Nanobody substitutions against Shewanella TonB

The target is the energy transducer TonB from Shewanella, possibly a single domain of it: MLKQPAMKISASELSRYWLPVSDSYQFEIDESLPAKGYVEARYLIDSEGRVHKVTFTSMTDPQWGEVVREMLAQYQYTPSAYNTKLIPVWVSNEFTLTK

The starting nanobody, numbered sequentially along its chain, is: QVQLQESGGGSVQAGGSLTLSCAASGYTFSTYAMGWFRQAPGKENEGVAAISSSDGSTTYADSVKGRFTISRDNAKDTVYLRMNSLKPEDTAIYYCASGFIGGGFPRILQYWGQGTQVTVSS

In silico complex, binder last:
């Protein structure tokens, strides 16, 4: 739930507001996936640190897009020490993927 | 600005040792997994080692197990790769990367360094 308008930020600004809770995720790697992938995604982190509204702005293969969607569905963030107001953010982030 | 900067590369004889460092800035280093990757001439980039931020657990490629050690110092925002018993096959450009572990290995990487050359001569 947003208690205030979400701020648009770059990936380099993300840790100023929200920090990942985990650095490990479960997902399946299909053998038909290309050996490497690249995905740019835009998504909302709400005031509870939950990820919503994932949109892809670039991807090398739709299958890699689905891997990123599954990973982001598992994402949970915690507010940084500087984000006392729990400011929700829209972030654009890029991912390099390998099998 | 996010920056990962590798250092410590160079030339060494087979059986020798090197320690690579990767200094991070511009983000909260301590919340991301760190990994080392390498690319030899004519070969695809391969994962070498990874270290988790949450519990410090490590994972290594089979080709380097027992010879390489990854470690991190969150107070200095730095990850290290200590490489012992180096072989000519270890010759590559080595990259550090920051991101997330999937299936026990660093597969989802958001930030990359520029690379440092390691050359092992027989």

All structures and changes in binding described here come from computation, and none has been measured.

1. How does the starting design respond to A33R/G102Y, in CDR1 and CDR3? Result: The pair is predicted to be damaging, and the starting design remains the incumbent. Binder A33 lies against target D23 and hydrogen bonds to it through the backbone, while binder G102 just brushes target Y25 and F27. The variant cannot be placed reliably. Two much larger side chains may crowd the interface, but neither can be blamed alone.

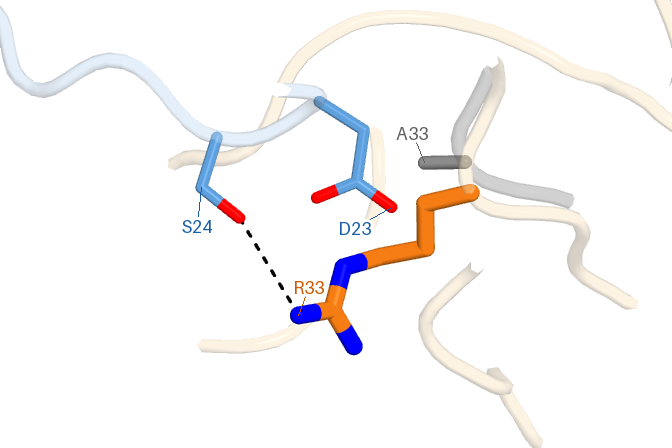
A33R is shown beside target D23 and S24, with the old side chain gray, the new one orange and target residues blue. The close-ups each come from a single predicted structure, whose polar contacts are dashed; the text goes by what most predictions agree on, which may be fewer bonds.

2. What follows from T31S in CDR1? Result: The prediction is advantageous, and this variant becomes the incumbent. Threonine touches target L19 and P20, both strand residues, whereas serine, one methyl group smaller, touches only P20. Elsewhere, binder Q110 gains a hydrogen bond to target N93. The smaller residue may let the nanobody settle differently, although the local contacts alone do not explain the gain.

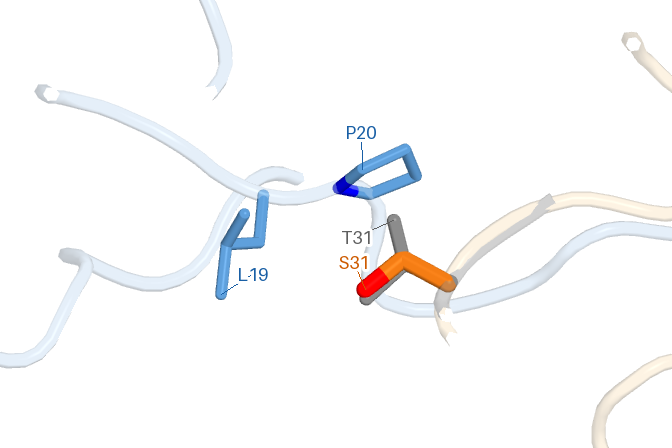
T31S is shown with target L19 and P20.

3. How does Y32R/G102S, in CDR1 and CDR3, compare with the incumbent? Result: It is predicted to be damaging and is dropped. The ring of binder Y32 rests against target P20, a common pairing of aromatic and proline. No dependable pose emerges for the variant. Losing that ring could matter, as could losing the backbone freedom of glycine, which is also replaced in round 1.

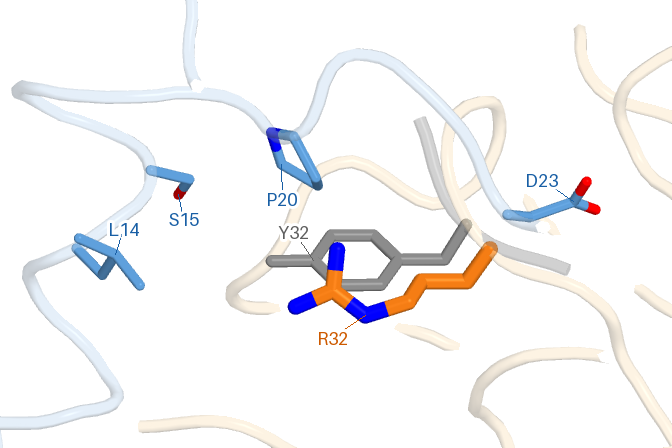
Y32R is shown with target L14, S15, P20 and D23.

4. What does S31D do in CDR1? Result: This substitution is predicted to be severely damaging, so serine stays. Binder S31 contacts target P20, but with aspartate the model finds no convincing arrangement. A plausible reason is that a negative charge is costly to bury beside the nonpolar L19 and P20 of the target.

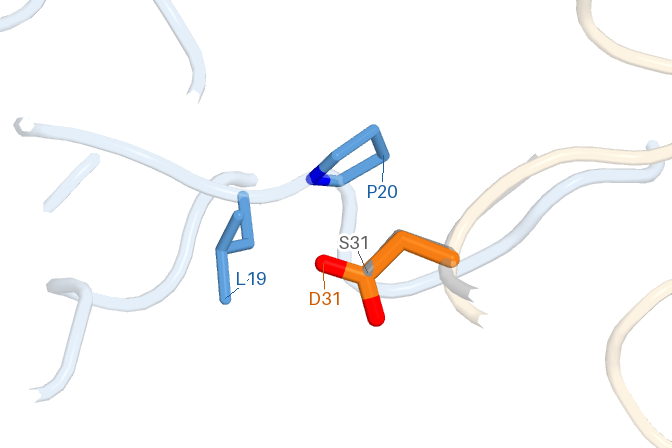
S31D, laid onto the earlier design's pose, is shown with target L19 and P20.

5. What is the effect of T28H/I101L, in CDR1 and CDR3? Result: The combination is predicted to be advantageous, and both substitutions are carried forward. Like threonine, binder H28 touches target L19 and makes a backbone hydrogen bond to the helix residue S15. Like isoleucine, binder L101 touches target S24 and pairs its backbone with those of D23 and Y25. These unchanged contacts neither explain the gain nor show which substitution supplies it.

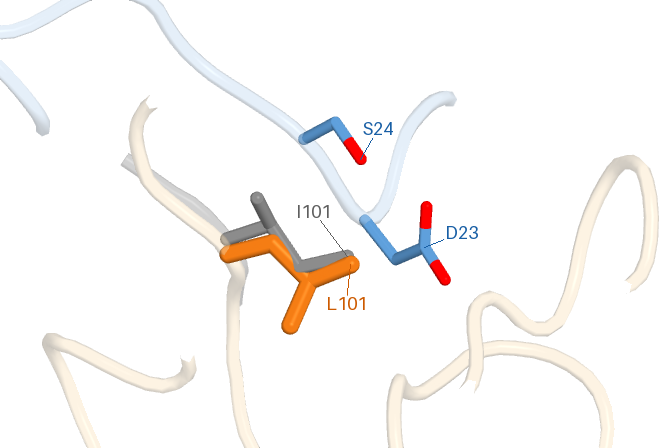
I101L is shown with target D23 and S24.

6. How does the design fare with F100M/I108Y, both in CDR3? Result: Heavy damage is predicted, and the incumbent stands. Binder F100 nestles among target P20, D23, Y25 and Y75, and methionine loses Y25. Binder I108 fits against target F27, M71, F95 and L97, and tyrosine gives up F27 and L97 while hydrogen bonding to N93. Binder Q110 also loses target F95, while binder S54 gains a bond to target D23. The new polar contacts apparently cannot repay the lost hydrophobic packing.

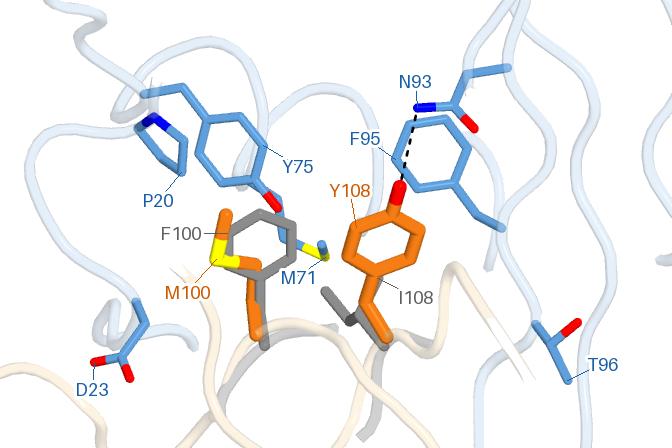
F100M/I108Y is shown with target P20, D23, M71, Y75, N93, F95 and T96.

7. What happens with S52L in CDR2? Result: It is predicted to be damaging to this incumbent, which keeps its serine. The hydroxyl of binder S52 hydrogen bonds to D23 in a target loop, whereas leucine can only lean against D23 and S24. Binder S54 gains a bond to D23, but the backbone bond from binder A33 and one bond from binder S53 disappear. The net loss of partners for the aspartate may account for the outcome.

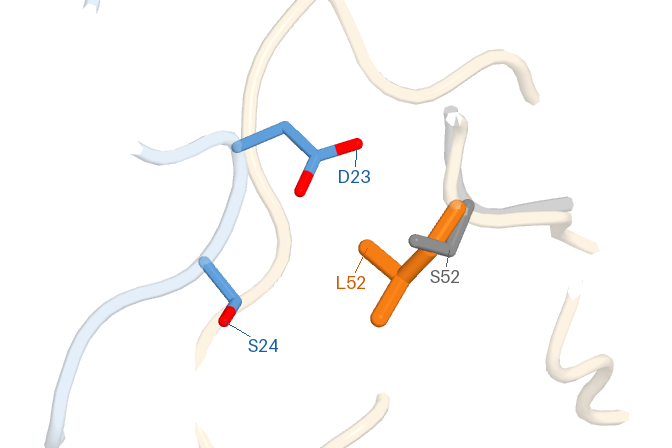
S52L is shown with target D23 and S24.

8. Does Y111L, at the end of CDR3, alter the prediction? Result: The substitution is predicted to be tolerated, with about the same standing as the incumbent, and is not adopted. Binder Y111 hydrogen bonds to the backbone of target A11, in a helix. Leucine has no hydroxyl and makes no lasting contact with the target, which suggests that this bond contributes little.

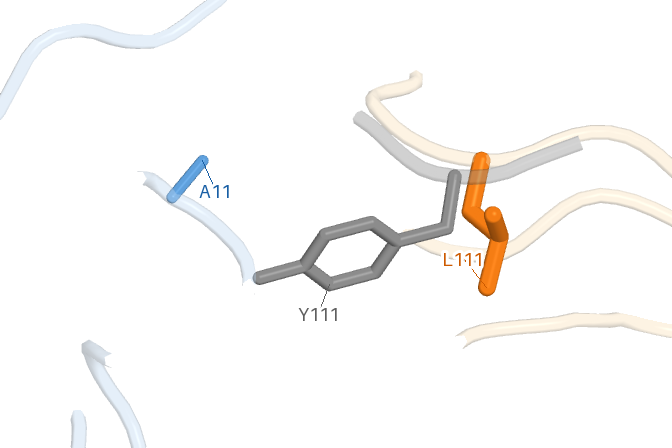
Y111L is shown with target A11.

9. Where does S53E/Q110H, in CDR2 and CDR3, leave the design? Result: The pair is predicted to be strongly damaging and is discarded. In the incumbent, binder S53 bonds to target D23 through both backbone and side chain, and binder Q110 bonds to target N93 and touches F95. The variant's pose is unresolved. Repulsion between glutamate and D23 is a reasonable suspect, though histidine may also disturb the contacts at 110.

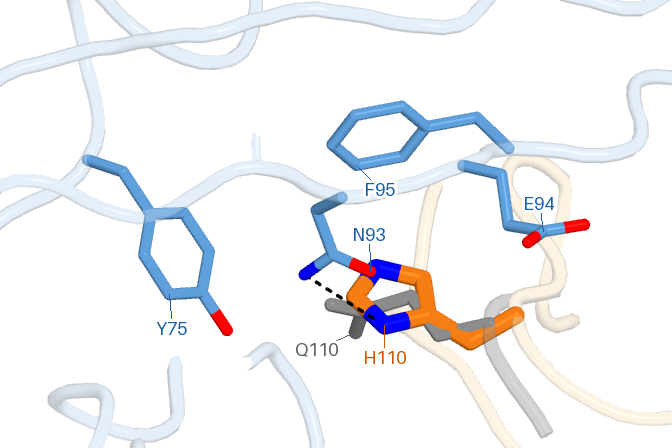
Q110H is shown with target Y75, N93, E94 and F95.

10. What comes of G103S/F105W in CDR3? Result: An advantageous change is predicted, giving a new incumbent with both substitutions. Binder G103 only grazes target Y25, whereas serine pairs backbone to backbone with Y25 and also hydrogen bonds to the backbone of F27. Binder F105 has no persistent target contact, and tryptophan just reaches target K99. The new bonds probably secure CDR3 along the target loop, but this round cannot divide the credit.

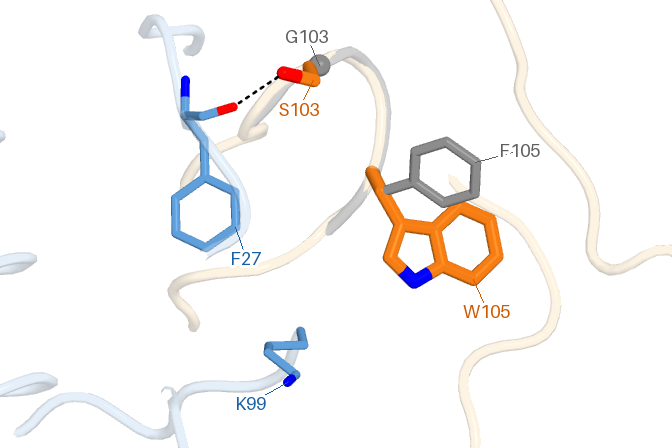
G103S/F105W is shown with target F27 and K99.

11. How is S53Q in CDR2 received? Result: Glutamine is predicted to be tolerated without a clear gain, so the incumbent retains serine. Binder residue 53 keeps its backbone hydrogen bond to target D23 and trades the side-chain bond for simple contact. There is evidently room for a longer neutral residue, which fits the idea that charge matters more than length for the glutamate of round 9.

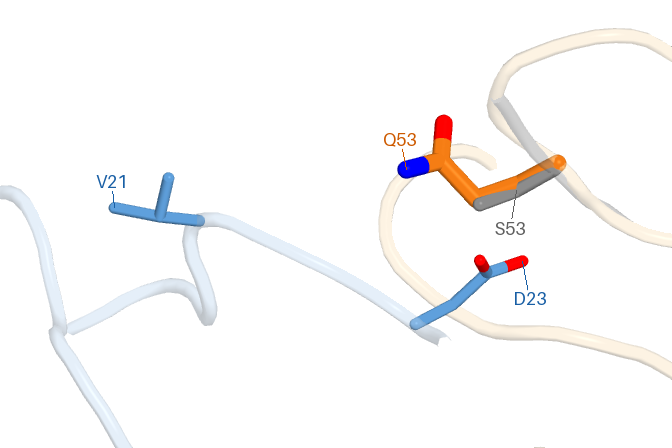
S53Q is shown with target V21 and D23.

12. What does S30G/L109P, in CDR1 and CDR3, bring? Result: It is predicted to be highly damaging, and neither substitution is kept. Binder residue 30 has no steady target contact in either form. Binder L109 pairs its backbone with the target strand at T96, but proline, lacking an amide hydrogen, merely touches T96, and binder W112 loses its contact there. Binder E44 gains contact with target K36, and binder R107 bonds to the backbone of target K99. Broken strand pairing is the likeliest cause, though it is not isolated.

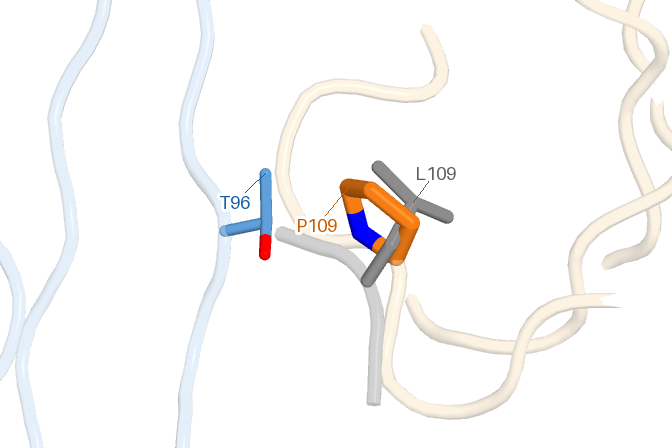
L109P is shown with target T96.

13. How does W105S in CDR3 affect the incumbent? Result: The prediction is damaging, and tryptophan remains. Binder W105 makes only glancing contact with target K99, and serine makes no stable contact. So small a loss hardly explains the outcome. The large ring may help support the shape of CDR3 itself.

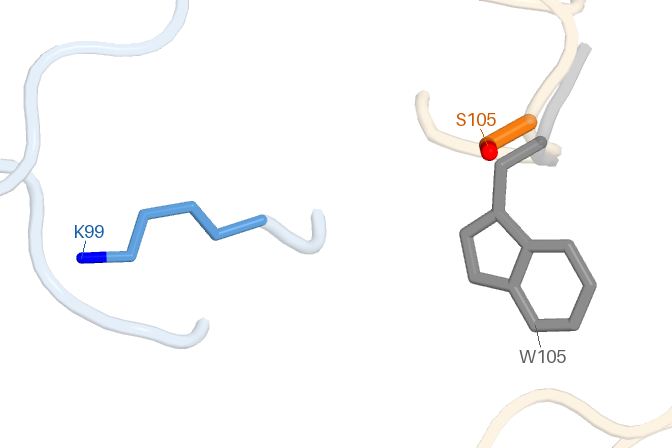
W105S is shown with target K99.

14. What is the outcome of S31L in CDR1? Result: Leucine is predicted to be very damaging and is not retained. It touches target L19 as well as the P20 that serine contacts, but binder H28 loses its backbone hydrogen bond to target S15. The extra bulk may push CDR1 out of place. With serine preferred over threonine, aspartate and leucine, this position seems to suit a small, uncharged residue.

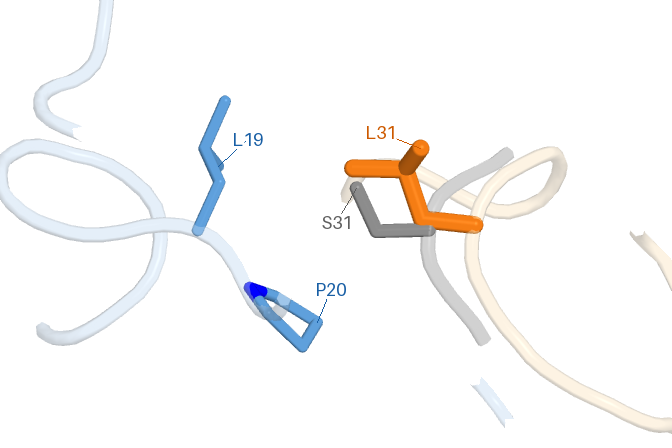
S31L is shown with target L19 and P20.

15. What results from G99K at the start of CDR3? Result: The substitution is predicted to be severely damaging, so glycine stays. Binder G99 lies just within reach of target D23, and the lysine variant yields no trustworthy pose. Although the charges are complementary, there may be no room for a long side chain, or the loop may need glycine's flexibility.

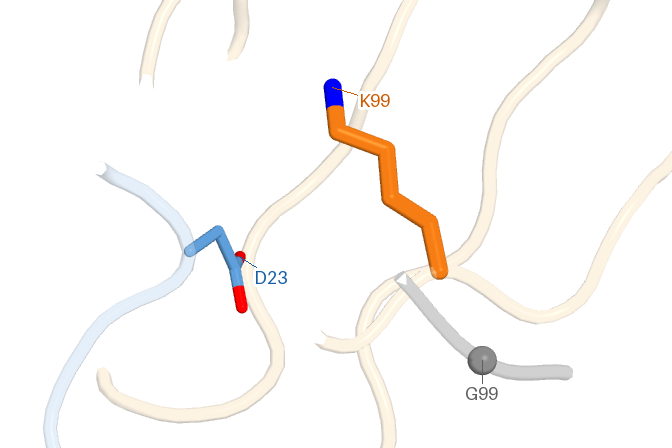
G99K is shown with target D23.

16. How does S31T/F100R, in CDR1 and CDR3, perform? Result: Major damage is predicted, leaving the incumbent unchanged. Binder residue 31 contacts target P20 either way. At binder position 100, arginine keeps target D23, Y25 and Y75, adds M71 and a hydrogen bond to Y75, but loses P20. A charged chain probably suits this largely nonpolar site less well than phenylalanine does. However, S31T reverses the gain of round 2 and may share the blame.

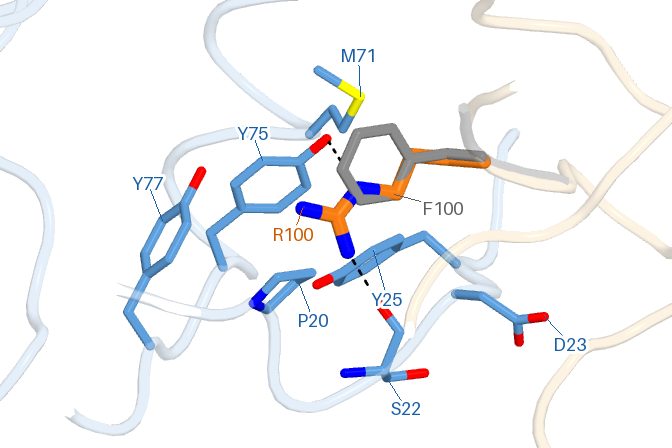
F100R is shown with target P20, S22, D23, Y25, M71, Y75 and Y77.

17. What does S52L in CDR2 do in the present incumbent, which carries G103S/F105W? Result: Here it is predicted to be advantageous and is adopted. As in round 7, leucine trades serine's hydrogen bond to target D23 for contact with D23 and S24, and binder S53 loses a bond to D23. This time binder S54 gains both backbone and side-chain bonds to the aspartate. That fuller compensation may explain the reversal, which suggests that a substitution's value depends on the surrounding sequence.

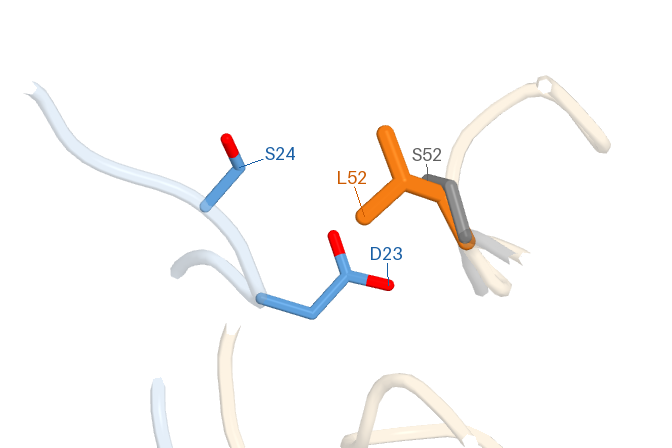
S52L is shown with target D23 and S24.

18. What is predicted for S54V/L109R, in CDR2 and CDR3? Result: The pair is predicted to be strongly damaging, and the incumbent holds. Binder S54 makes two hydrogen bonds to target D23, and binder L109 pairs its backbone with target T96. The variant cannot be positioned with confidence. Valine lacks the hydroxyl that serves D23, and arginine could unsettle the paired strand, but their effects cannot be separated.

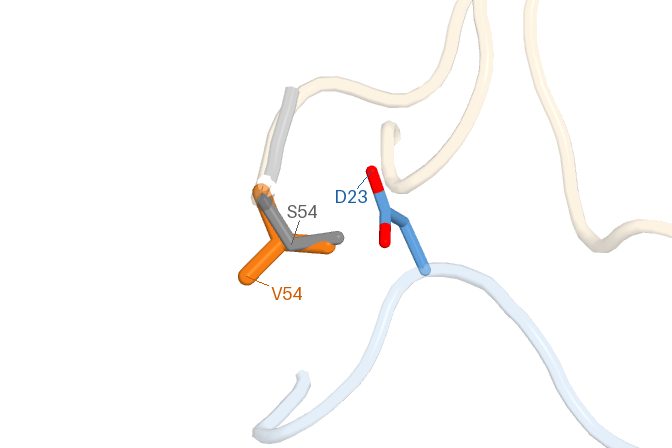
S54V, laid onto the earlier design's pose, is shown with target D23.

The best design is the incumbent from round 17, carrying T28H/T31S/S52L/I101L/G103S/F105W. It is predicted to be far better than the start, with a confidently modelled interface.

Its sequence is: QVQLQESGGGSVQAGGSLTLSCAASGYHFSSYAMGWFRQAPGKENEGVAAILSSDGSTTYADSVKGRFTISRDNAKDTVYLRMNSLKPEDTAIYYCASGFLGSGWPRILQYWGQGTQVTVSS

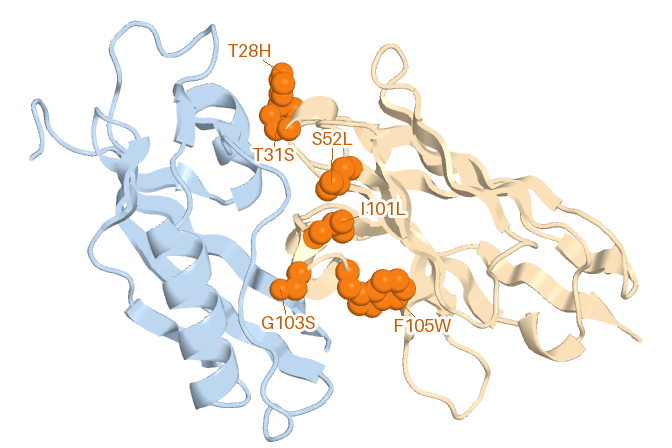
The whole final complex is shown with the target pale blue, the binder pale orange and side chains that differ from the start as orange spheres.

The predictions favor a CDR3 that grips two stretches of target backbone: binder L101 and S103 along target D23 to F27, and binder R107 and L109 along target T98 and T96. They favor keeping nonpolar side chains alongside, with aromatic F100 among target P20, Y25 and Y75, and aliphatic I108 against target F27, M71, F95 and L97.

Target D23 appears to want neutral hydrogen-bond donors from binder positions 53 and 54, with leucine at 52 favored only in the later background. Elsewhere in the binder, the predictions favor small S31 and aromatic Y32 by target P20, glycine at 99 and a large ring at 105, while 111 tolerates leucine. They disfavor bulk or negative charge at 31 and lysine at 99. On the less certain evidence of paired substitutions, they also disfavor an acid at 53, proline at 109, and replacing G102, F100 or I108.